A glutamate stands on one helix of the target, a DUF3783 domain-containing protein from Eubacteriales, and all three binding loops (CDRs) of the starting nanobody reach it. Every structure and binding outcome here is predicted by a model, not measured.

Target: MKETILLYNLDSAAIRNKIKFLCIQGGIHIRVVEKNQYDVPIGTLAFGKKEDMELYLRSESSEEKPSFNDPMLVFAGFTGQKLDQFLNAMRKQKIPKINLKAMLTEHNVKWDSMTLHDELAREHEAMNKK

Starting nanobody: EVQLVESGGGLVQAGDSLRLSCTASGRTEDIWLTAWFRQAPGKEREFVSVIEIGSGSTDYADSVRGRFSISADSAKNTVYLQMNSLKPEDTAVYYCAVVRWSILGGYYDPSLYSHWGQGTQVTVSS

In silico complex, binder last:
């Protein structure tokens, strides 16, 4: 599967464009995740077909869904070495640190974005209390 | 860049204890997980233990649970592996590895770690 980055809540177009440029250079697929997609399993967001995502969205209520506003990156199909290289490239391009970063794994592939965000935010809060 | 240096390996007898150290230098901020893996001759690297630096949460491979203990000293940028009741099957090169991001349960997979030490030899004779 192609290395893919899921990008959440990064409001600066300049920063998004820097990340997209790095992805093009590295042959990395990038997908911006919209709030109405937060209940789609993250494995489906990363590697799923367009029709699978549309079917998922059509089955949803028009009611407001839970969401979050924190910037977040999910890295799918990366080795640790490749991910470290990408993060170093971001730092060299002066892209501000994005605190919430996670790899897609066999453990979390079926989680939705809300579940992953809540676990990741909880973990990050624990790191800051040290 | 992060550099990791393992130390504390050696030759011991079955039943003995050893303490391994993994000291990180360079860009050590934001280290999220530190794990120990080991590799016996002719075998693949296998997971031994992990610590999540912020929460202090730990996990162990079943083969070492109850005998090995992982801990961290953040002031020294050092993670320790206390190995008690050593057995000949514990003979291996022990490596530490780190990541700067969350894996959320995938930590037994060595391909997900970004930086590795050079290893320290542990030999347990019967």
């Amino acid at each position: 599967m192609k290395e893919t980055i899921l990008l959440y809540n990064l409001d600066s177009a300049a920063i998004r464009n820097k990340i997209k440029f790095l992805c093009i250079q590295g042959g990395i697929h990038i997908r911006v995740v919209e709030k109405n997609q937060y209940d789609v399993p993250i494995g489906t967001l990363a590697f799923g077909k367009k029709e699978d995502m549309e079917l998922y969205l059509r089955s949803e209520s028009s009611e407001e869904k839970p969401s979050f506003n924190d910037p977040m990156l999910v890295f799918a199909g990366f080795t640790g070495q490749k991910l470290d290289q990408f993060l170093n490239a971001m730092r060299k391009q002066k892209i501000p640190k994005i605190n919430l970063k996670a790899m897609l794994t066999e453990h979390n592939v079926k989680w939705d974005s809300m579940t992953l965000h809540d676990e990741l935010a909880r973990e990050h809060e624990a790191m800051n209390k040290k | 860049e992060v550099q990791l240096v393992e130390s504390g390996g050696g030759l011991v007898q079955a039943g003995d204890s050893l303490r391994l150290s993994c000291t990180a230098s360079g860009r050590t901020e934001d280290i999220w997980l530190t794990a120990w893996f080991r590799q016996a001759p002719g075998k693949e690297r296998e997971f031994v233990s992990v610590i999540e630096i912020g929460s202090g949460s730990t996990d162990y491979a079943d083969s070492v649970r109850g005998r090995f203990s992982i801990s961290a000293d953040s002031a020294k940028n050092t993670v320790y592996l206390q190995m008690n009741s050593l057995k000949p099957e514990d003979t291996a090169v022990y490596y530490c590895a780190v990541v700067r991001w969350s894996i959320l349960g995938g930590y037994y997979d060595p391909s997900l770690y970004s930086h590795w030490g050079q290893g320290t030899q542990v030999t347990v004779s019967s």

Numbering runs sequentially along each chain and follows no antibody scheme. That glutamate is the target's Glu123. Nearby, the nanobody's CDR3 runs along the target strand from Lys101 to Met103. All substitutions are in the nanobody, and each variant is built on and compared with the best design so far, the incumbent.

## Position 114

Ser114 in CDR3 rests against the target's helical Gly80 and Asp84. What does S114L do there? Computed binding goes down sharply, and the model cannot place the nanobody reliably. Leucine may be too bulky and greasy for a spot beside an aspartate.

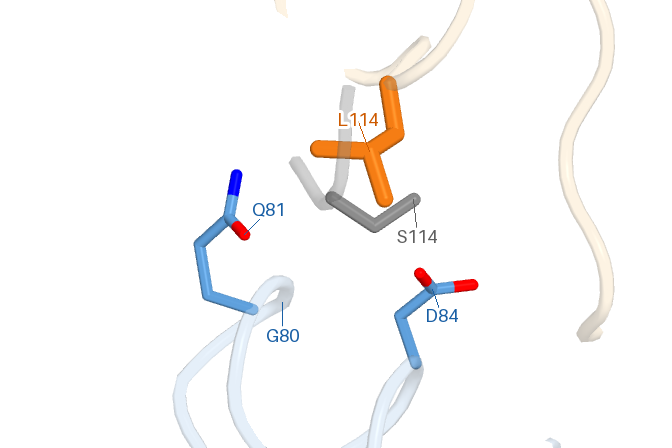
S114L near the target's Gly80, Gln81 and Asp84, with the old side chain gray, the new one orange and target residues blue. The close-ups each come from a single predicted structure, whose polar contacts are dashed; the discussion ignores those that don't recur across predictions.

## Position 113

Next door, Tyr113 only grazes the target's Gly80 and Gln81. How does Y113L fare? It is predicted to be very harmful, leaving no trustworthy pose. Such light contact does not explain the loss; perhaps the tyrosine supports the shape of CDR3.

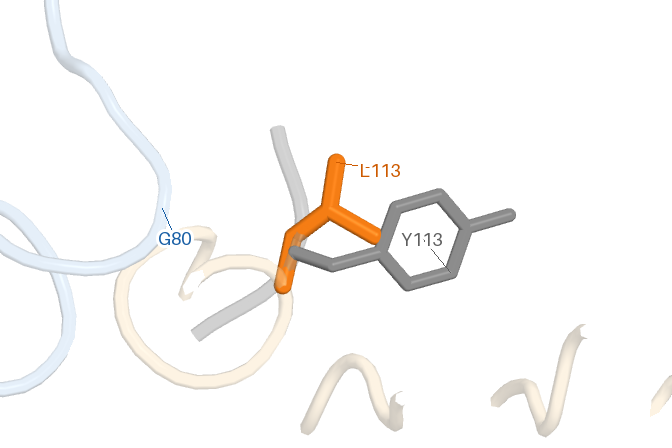
Y113L, laid onto the earlier design's pose, near the target's Gly80.

## Positions 32 and 99

Trp32 in CDR1 hydrogen-bonds to the target's Glu123 and lies against it, His124 and Met127, while Val99 in CDR3 makes no lasting contact. What comes of W32Y+V99A? The modelled interaction gets stronger, and this variant becomes the incumbent. Tyr32 keeps the packing on Glu123 and Met127 without the hydrogen bond, and Ala99 stays clear of the target. A smaller ring may fit the helix better, or alanine may ease the loop's packing; the two effects cannot be separated.

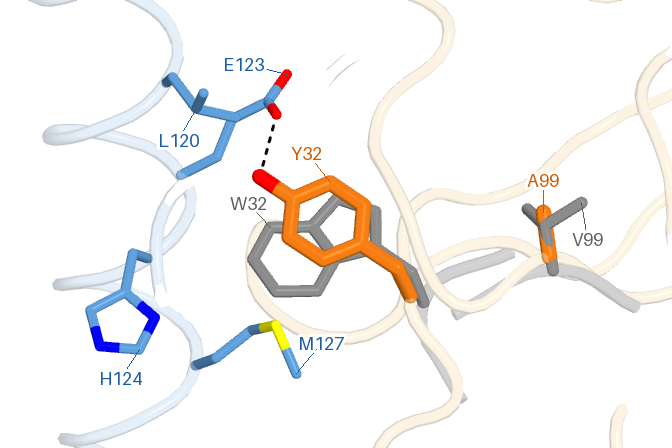
W32Y+V99A, with the target's Leu120, Glu123, His124 and Met127.

## Position 53

Ile53 in CDR2 has no steady hold on the target. Does I53L matter? It is predicted to be harmless but no help, so the incumbent stays. Leu53 makes no steady contact either, and the two similar side chains seem interchangeable here.

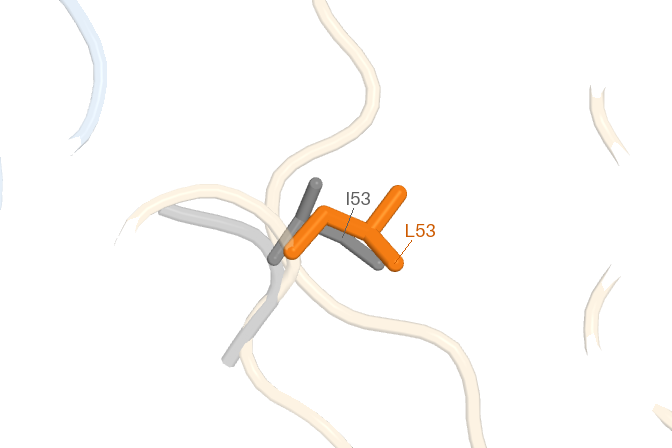
I53L, with no target residue close enough to draw.

## Positions 102 and 113

The nanobody's Ser102 pairs backbone to backbone with the target's Lys101 and Met103, touches Ala102 and hydrogen-bonds to Glu123. What happens with S102N+Y113K, which also replaces the lightly touching Tyr113? The modelled interaction gets far weaker, and the pose becomes uncertain. Asparagine could crowd the strand pairing, but replacing Tyr113 was already costly alone, so the blame cannot be assigned.

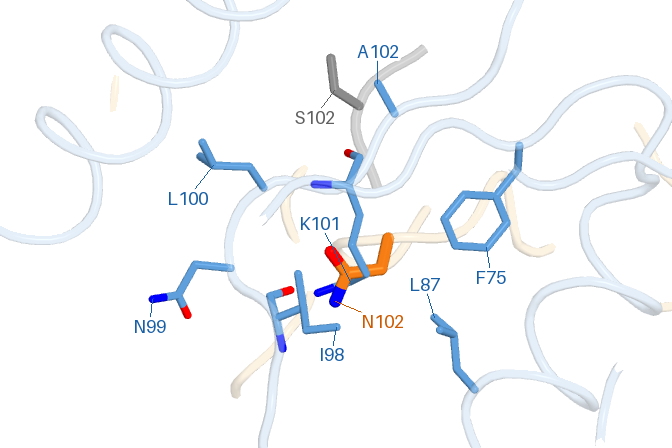
S102N, laid onto the earlier design's pose, with target residues including Leu87, Lys101 and Ala102.

## Position 105

Gly105 in CDR3 brushes the target's loop residues Thr105 and His107. What does G105Q bring? Computed binding holds level, and the incumbent remains. Gln105 settles against the target's His107 and Trp111 and forms a backbone hydrogen bond to Thr105, while the nanobody's Tyr108 also engages His107. There appears to be room here, but more contacts need not mean a better design.

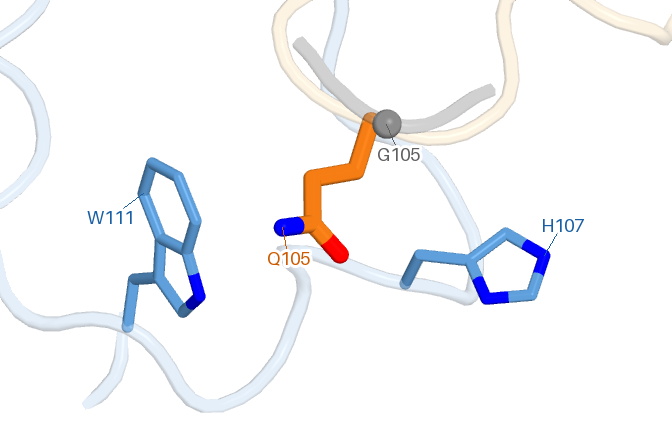
G105Q beside the target's His107 and Trp111.

## Position 105 again

And G105L, with a nonpolar side chain at the same lightly touching glycine? The modelled interaction is essentially unchanged, and the glycine stays. Leu105 also leans on the target's His107 and Trp111, and the nanobody's Tyr108 again reaches His107. This patch seems to accept polar and nonpolar neighbours without rewarding either.

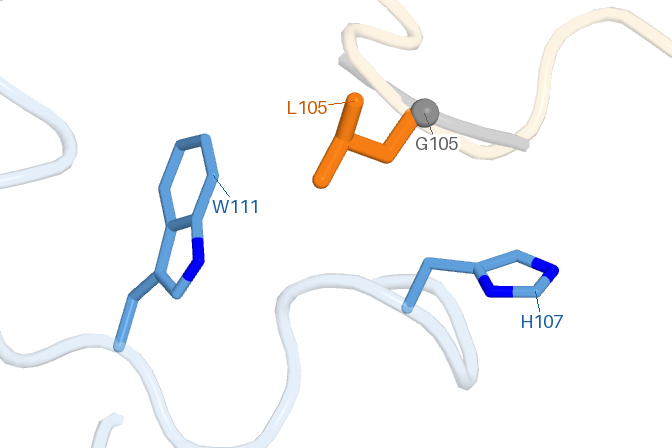
G105L beside the target's His107 and Trp111.

## Positions 108 and 114

The nanobody's Tyr108 hydrogen-bonds to the target's Glu106, and Ser114 still sits against the target's Gly80 and Asp84. What follows from Y108S+S114K? Computed binding goes down steeply, with no dependable pose. Lysine might have paired with Asp84, yet like leucine it may be too large for position 114. Losing the tyrosine could matter as well.

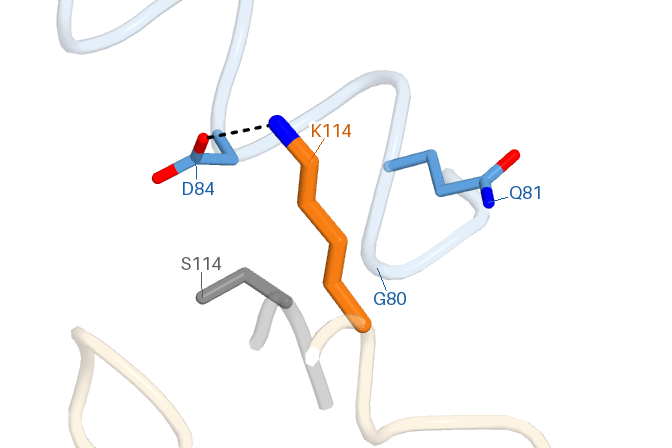
S114K near the target's Gly80, Gln81 and Asp84.

## Position 52

Glu52 in CDR2 lies close to the target's Glu123, acid beside acid. What is the effect of E52R? It is predicted to be helpful, and the variant takes over as incumbent. Arg52 forms a salt bridge with Glu123, so a likely repulsion gives way to an attraction. The gain comes even though the nanobody's Trp101 and Ser102 lose some packing on the target strand.

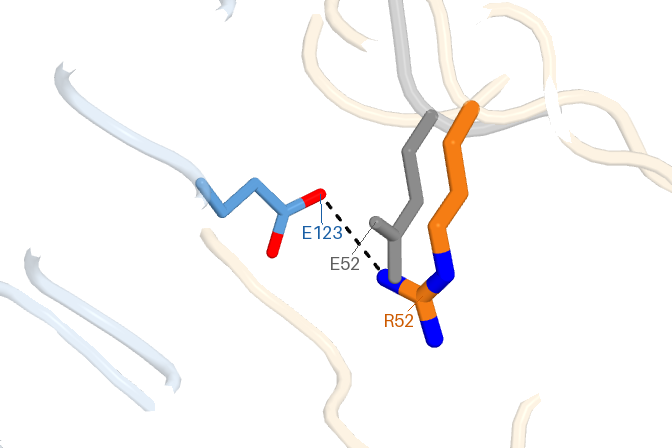
E52R facing the target's Glu123.

## Positions 105 and 113

The nanobody's Gly105 now makes a backbone hydrogen bond to the target's Thr105, and Tyr113 still skims the target's Gly80 and Gln81. How does G105K+Y113F turn out? The modelled interaction gets much weaker. Lys105 lies on the target's Trp111 without that hydrogen bond, while Phe113 touches as lightly as tyrosine did. Since glutamine and leucine were tolerated at 105, suspicion falls on the new charge or the missing tyrosine hydroxyl, though neither is tested alone.

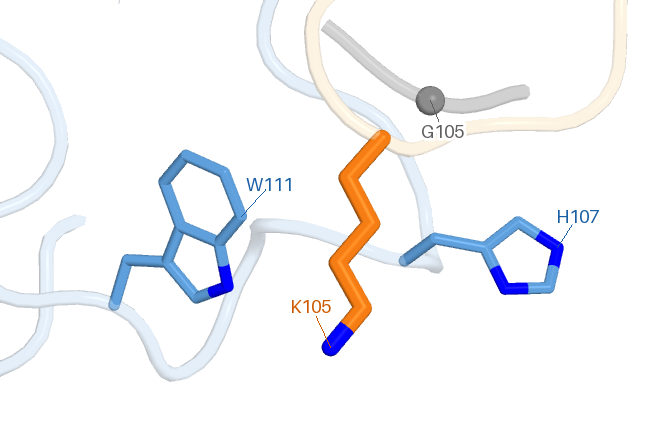
G105K beside the target's His107 and Trp111.

## Positions 27 and 32

In CDR1, Arg27 sits near the like charge of the target's Arg91, while Tyr32 packs against the target's Glu123 and Met127 and now hydrogen-bonds to His124. What does R27L+Y32G achieve? The pair is predicted to be very harmful. Neither new residue keeps a steady contact, and the salt bridge from the nanobody's Asp30 to the target's Lys97 disappears. Stripping the ring from the helix is a plausible cause, though Leu27 may contribute.

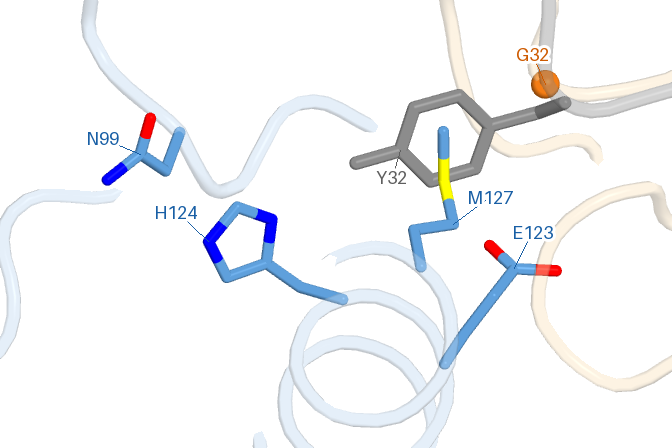
Y32G with the target's Asn99, Glu123, His124 and Met127.

## Positions 27 and 106

R27D+G106N reverses the nanobody's charge near the target's Arg91 and replaces a CDR3 glycine that just reaches the target's Thr105 and His107. Which way does it go? Computed binding goes down. Asp27 finds no steady partner. Asn106 touches Thr105 and hydrogen-bonds to the target backbone at Glu106 and His107, but the nanobody's Leu104 loses its hold on the target's Asn108, Glu119 and Leu120. The new bonds may come at the price of shifting the loop.

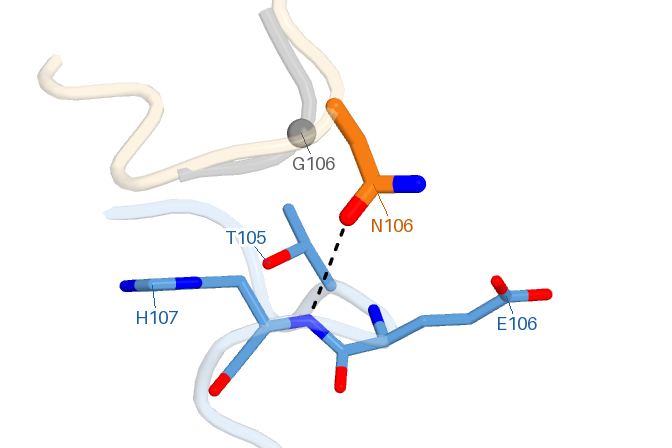
G106N beside the target's Thr105, Glu106 and His107.

## Positions 54 and 112

Gly54 in CDR2 hovers by the target's Ala126, Met127 and Lys130, and Leu112 in CDR3 rests on the target's Met103. What about G54E+L112P? The modelled interaction gets weaker. Glu54 meets Met127 and Pro112 still touches Met103, but the nanobody's Tyr32 and Gly105 lose their hydrogen bonds to His124 and Thr105. Proline may strain CDR3, or a side chain at 54 may nudge the nanobody along the helix.

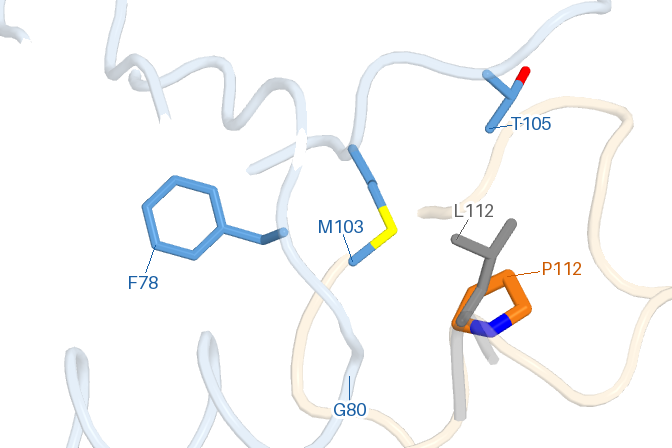
L112P with the target's Phe78, Gly80, Met103 and Thr105.

## Position 101

Trp101 in CDR3 nestles among the target's Gly80, Leu83, Asp84, Leu87 and Met103. What does W101D do? Computed binding goes down heavily. Asp101 makes only glancing contact with the target's Leu87 and Lys97, and the neighbouring Ser102 loses its backbone pairing with the target strand. A small acid is poorly suited to this largely hydrophobic pocket, and the tryptophan probably also holds the pairing in place.

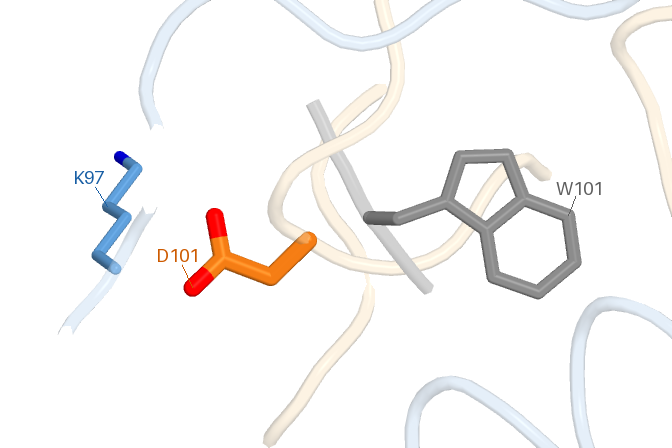
W101D, with the old binder laid onto the new pose, near the target's Lys97.

## Position 104

Leu104 in CDR3 contacts the target's Trp111, Leu116, Glu119 and Leu120 and makes a backbone hydrogen bond to Asn108. How is L104V received? It is predicted to be harmless, though it does not displace the incumbent. Val104 keeps only Trp111 and Glu119, while the nanobody's Trp101 and Ser102 regain packing on the strand. A shorter hydrophobic side chain apparently suffices.

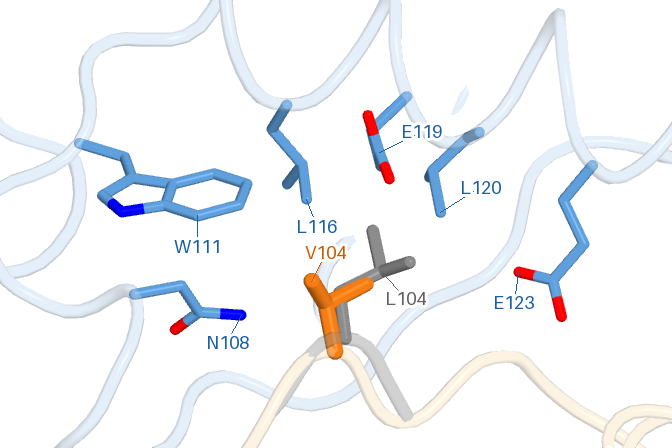
L104V among the target's Asn108, Trp111, Leu116, Glu119, Leu120 and Glu123.

## Position 52 again

R52Y replaces the nanobody arginine that forms a salt bridge with the target's Glu123. What is the result? Computed binding barely moves, and arginine is retained. Tyr52 simply lies against Glu123. Since a neutral ring does about as well, the earlier gain probably owes more to removing the acid than to the salt bridge itself.

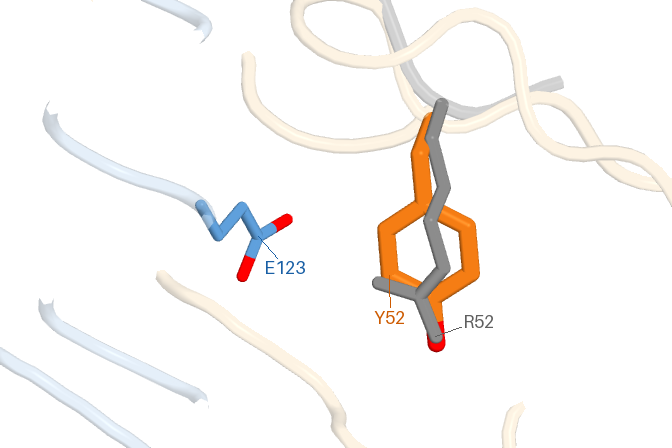
R52Y facing the target's Glu123.

## Positions 54 and 112 again

G54S+L112M revisits the nanobody's glycine near the target's Met127 and its leucine on the target's Met103. How does this pair compare? The modelled interaction gets far weaker. Ser54 touches the target's Glu123 and Met127 and makes a backbone hydrogen bond to Lys130, and Met112 stays on Met103. However, the nanobody's Tyr32 loses His124, and its Leu104 loses Asn108 and Glu119. Both variants that replace Gly54 fare worse, but both also replace Leu112, so either position could be responsible.

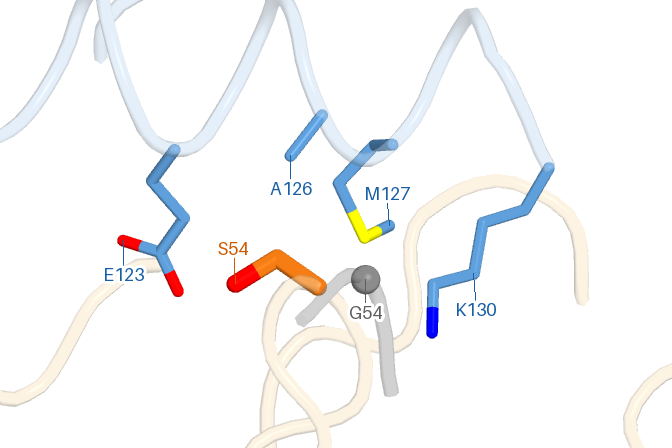
G54S beside the target's Glu123, Ala126, Met127 and Lys130.

## Position 27

Finally or not in the loop's favour, the nanobody's Arg27 faces another positive charge, the target's Arg91. What does R27K change? Computed binding stays about level, and the incumbent stands. Lys27 keeps the same charge near Arg91, so the local electrostatics probably change little.

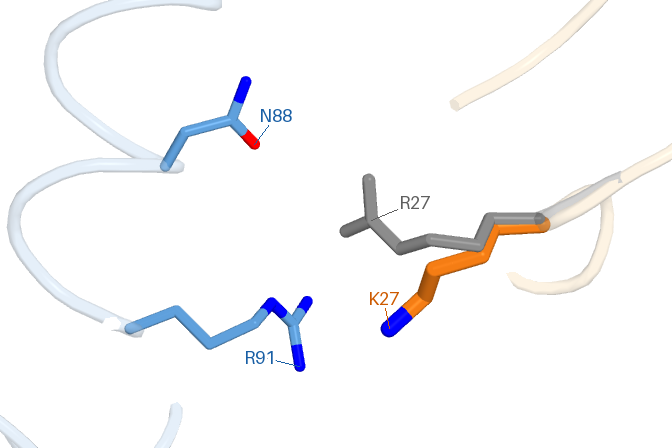
R27K near the target's Asn88 and Arg91.

## What the target wants

The best design overall carries W32Y+V99A+E52R. Its predicted binding is far better than the starting nanobody's, and its modelled interface is confident.

Best design: EVQLVESGGGLVQAGDSLRLSCTASGRTEDIYLTAWFRQAPGKEREFVSVIRIGSGSTDYADSVRGRFSISADSAKNTVYLQMNSLKPEDTAVYYCAVARWSILGGYYDPSLYSHWGQGTQVTVSS

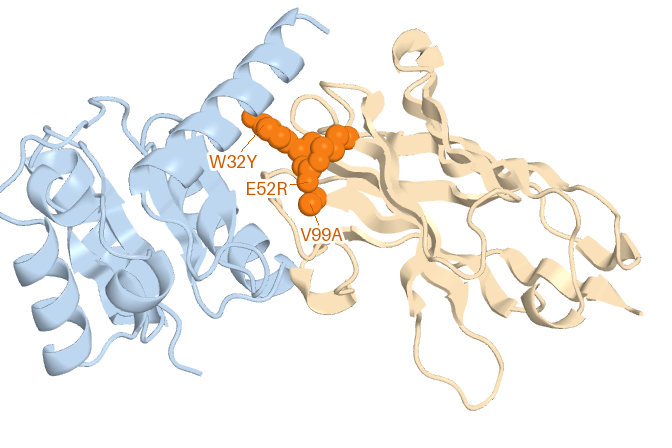
The whole final complex, with the target pale blue, the binder pale orange and side chains that differ from the start as orange spheres.

The predictions favor a CDR3 with a large hydrophobic residue, Trp101, in the pocket formed by the target's Leu83, Leu87 and Met103. Beside it, the nanobody's small Ser102 pairs with the target strand, and leucine or valine at 104 covers the target's Trp111. Along the helix bearing the target's Glu123, they favor an aromatic ring at nanobody position 32, best seen as tyrosine together with Ala99, and arginine or tyrosine at 52.

They argue against an acid at nanobody position 52 or 101, a bulky residue at 114, and replacing Tyr113, however slight its contact. Gly54 and Leu112 are best kept, although that evidence comes only from paired substitutions. Leucine at 53, lysine at 27, and glutamine or leucine at 105 are tolerated without predicted gain. Extra contacts at the rim bring no computed benefit in these variants, so the predictions favor preserving the pocket and strand pairing while keeping negative charge away from the target's Glu123.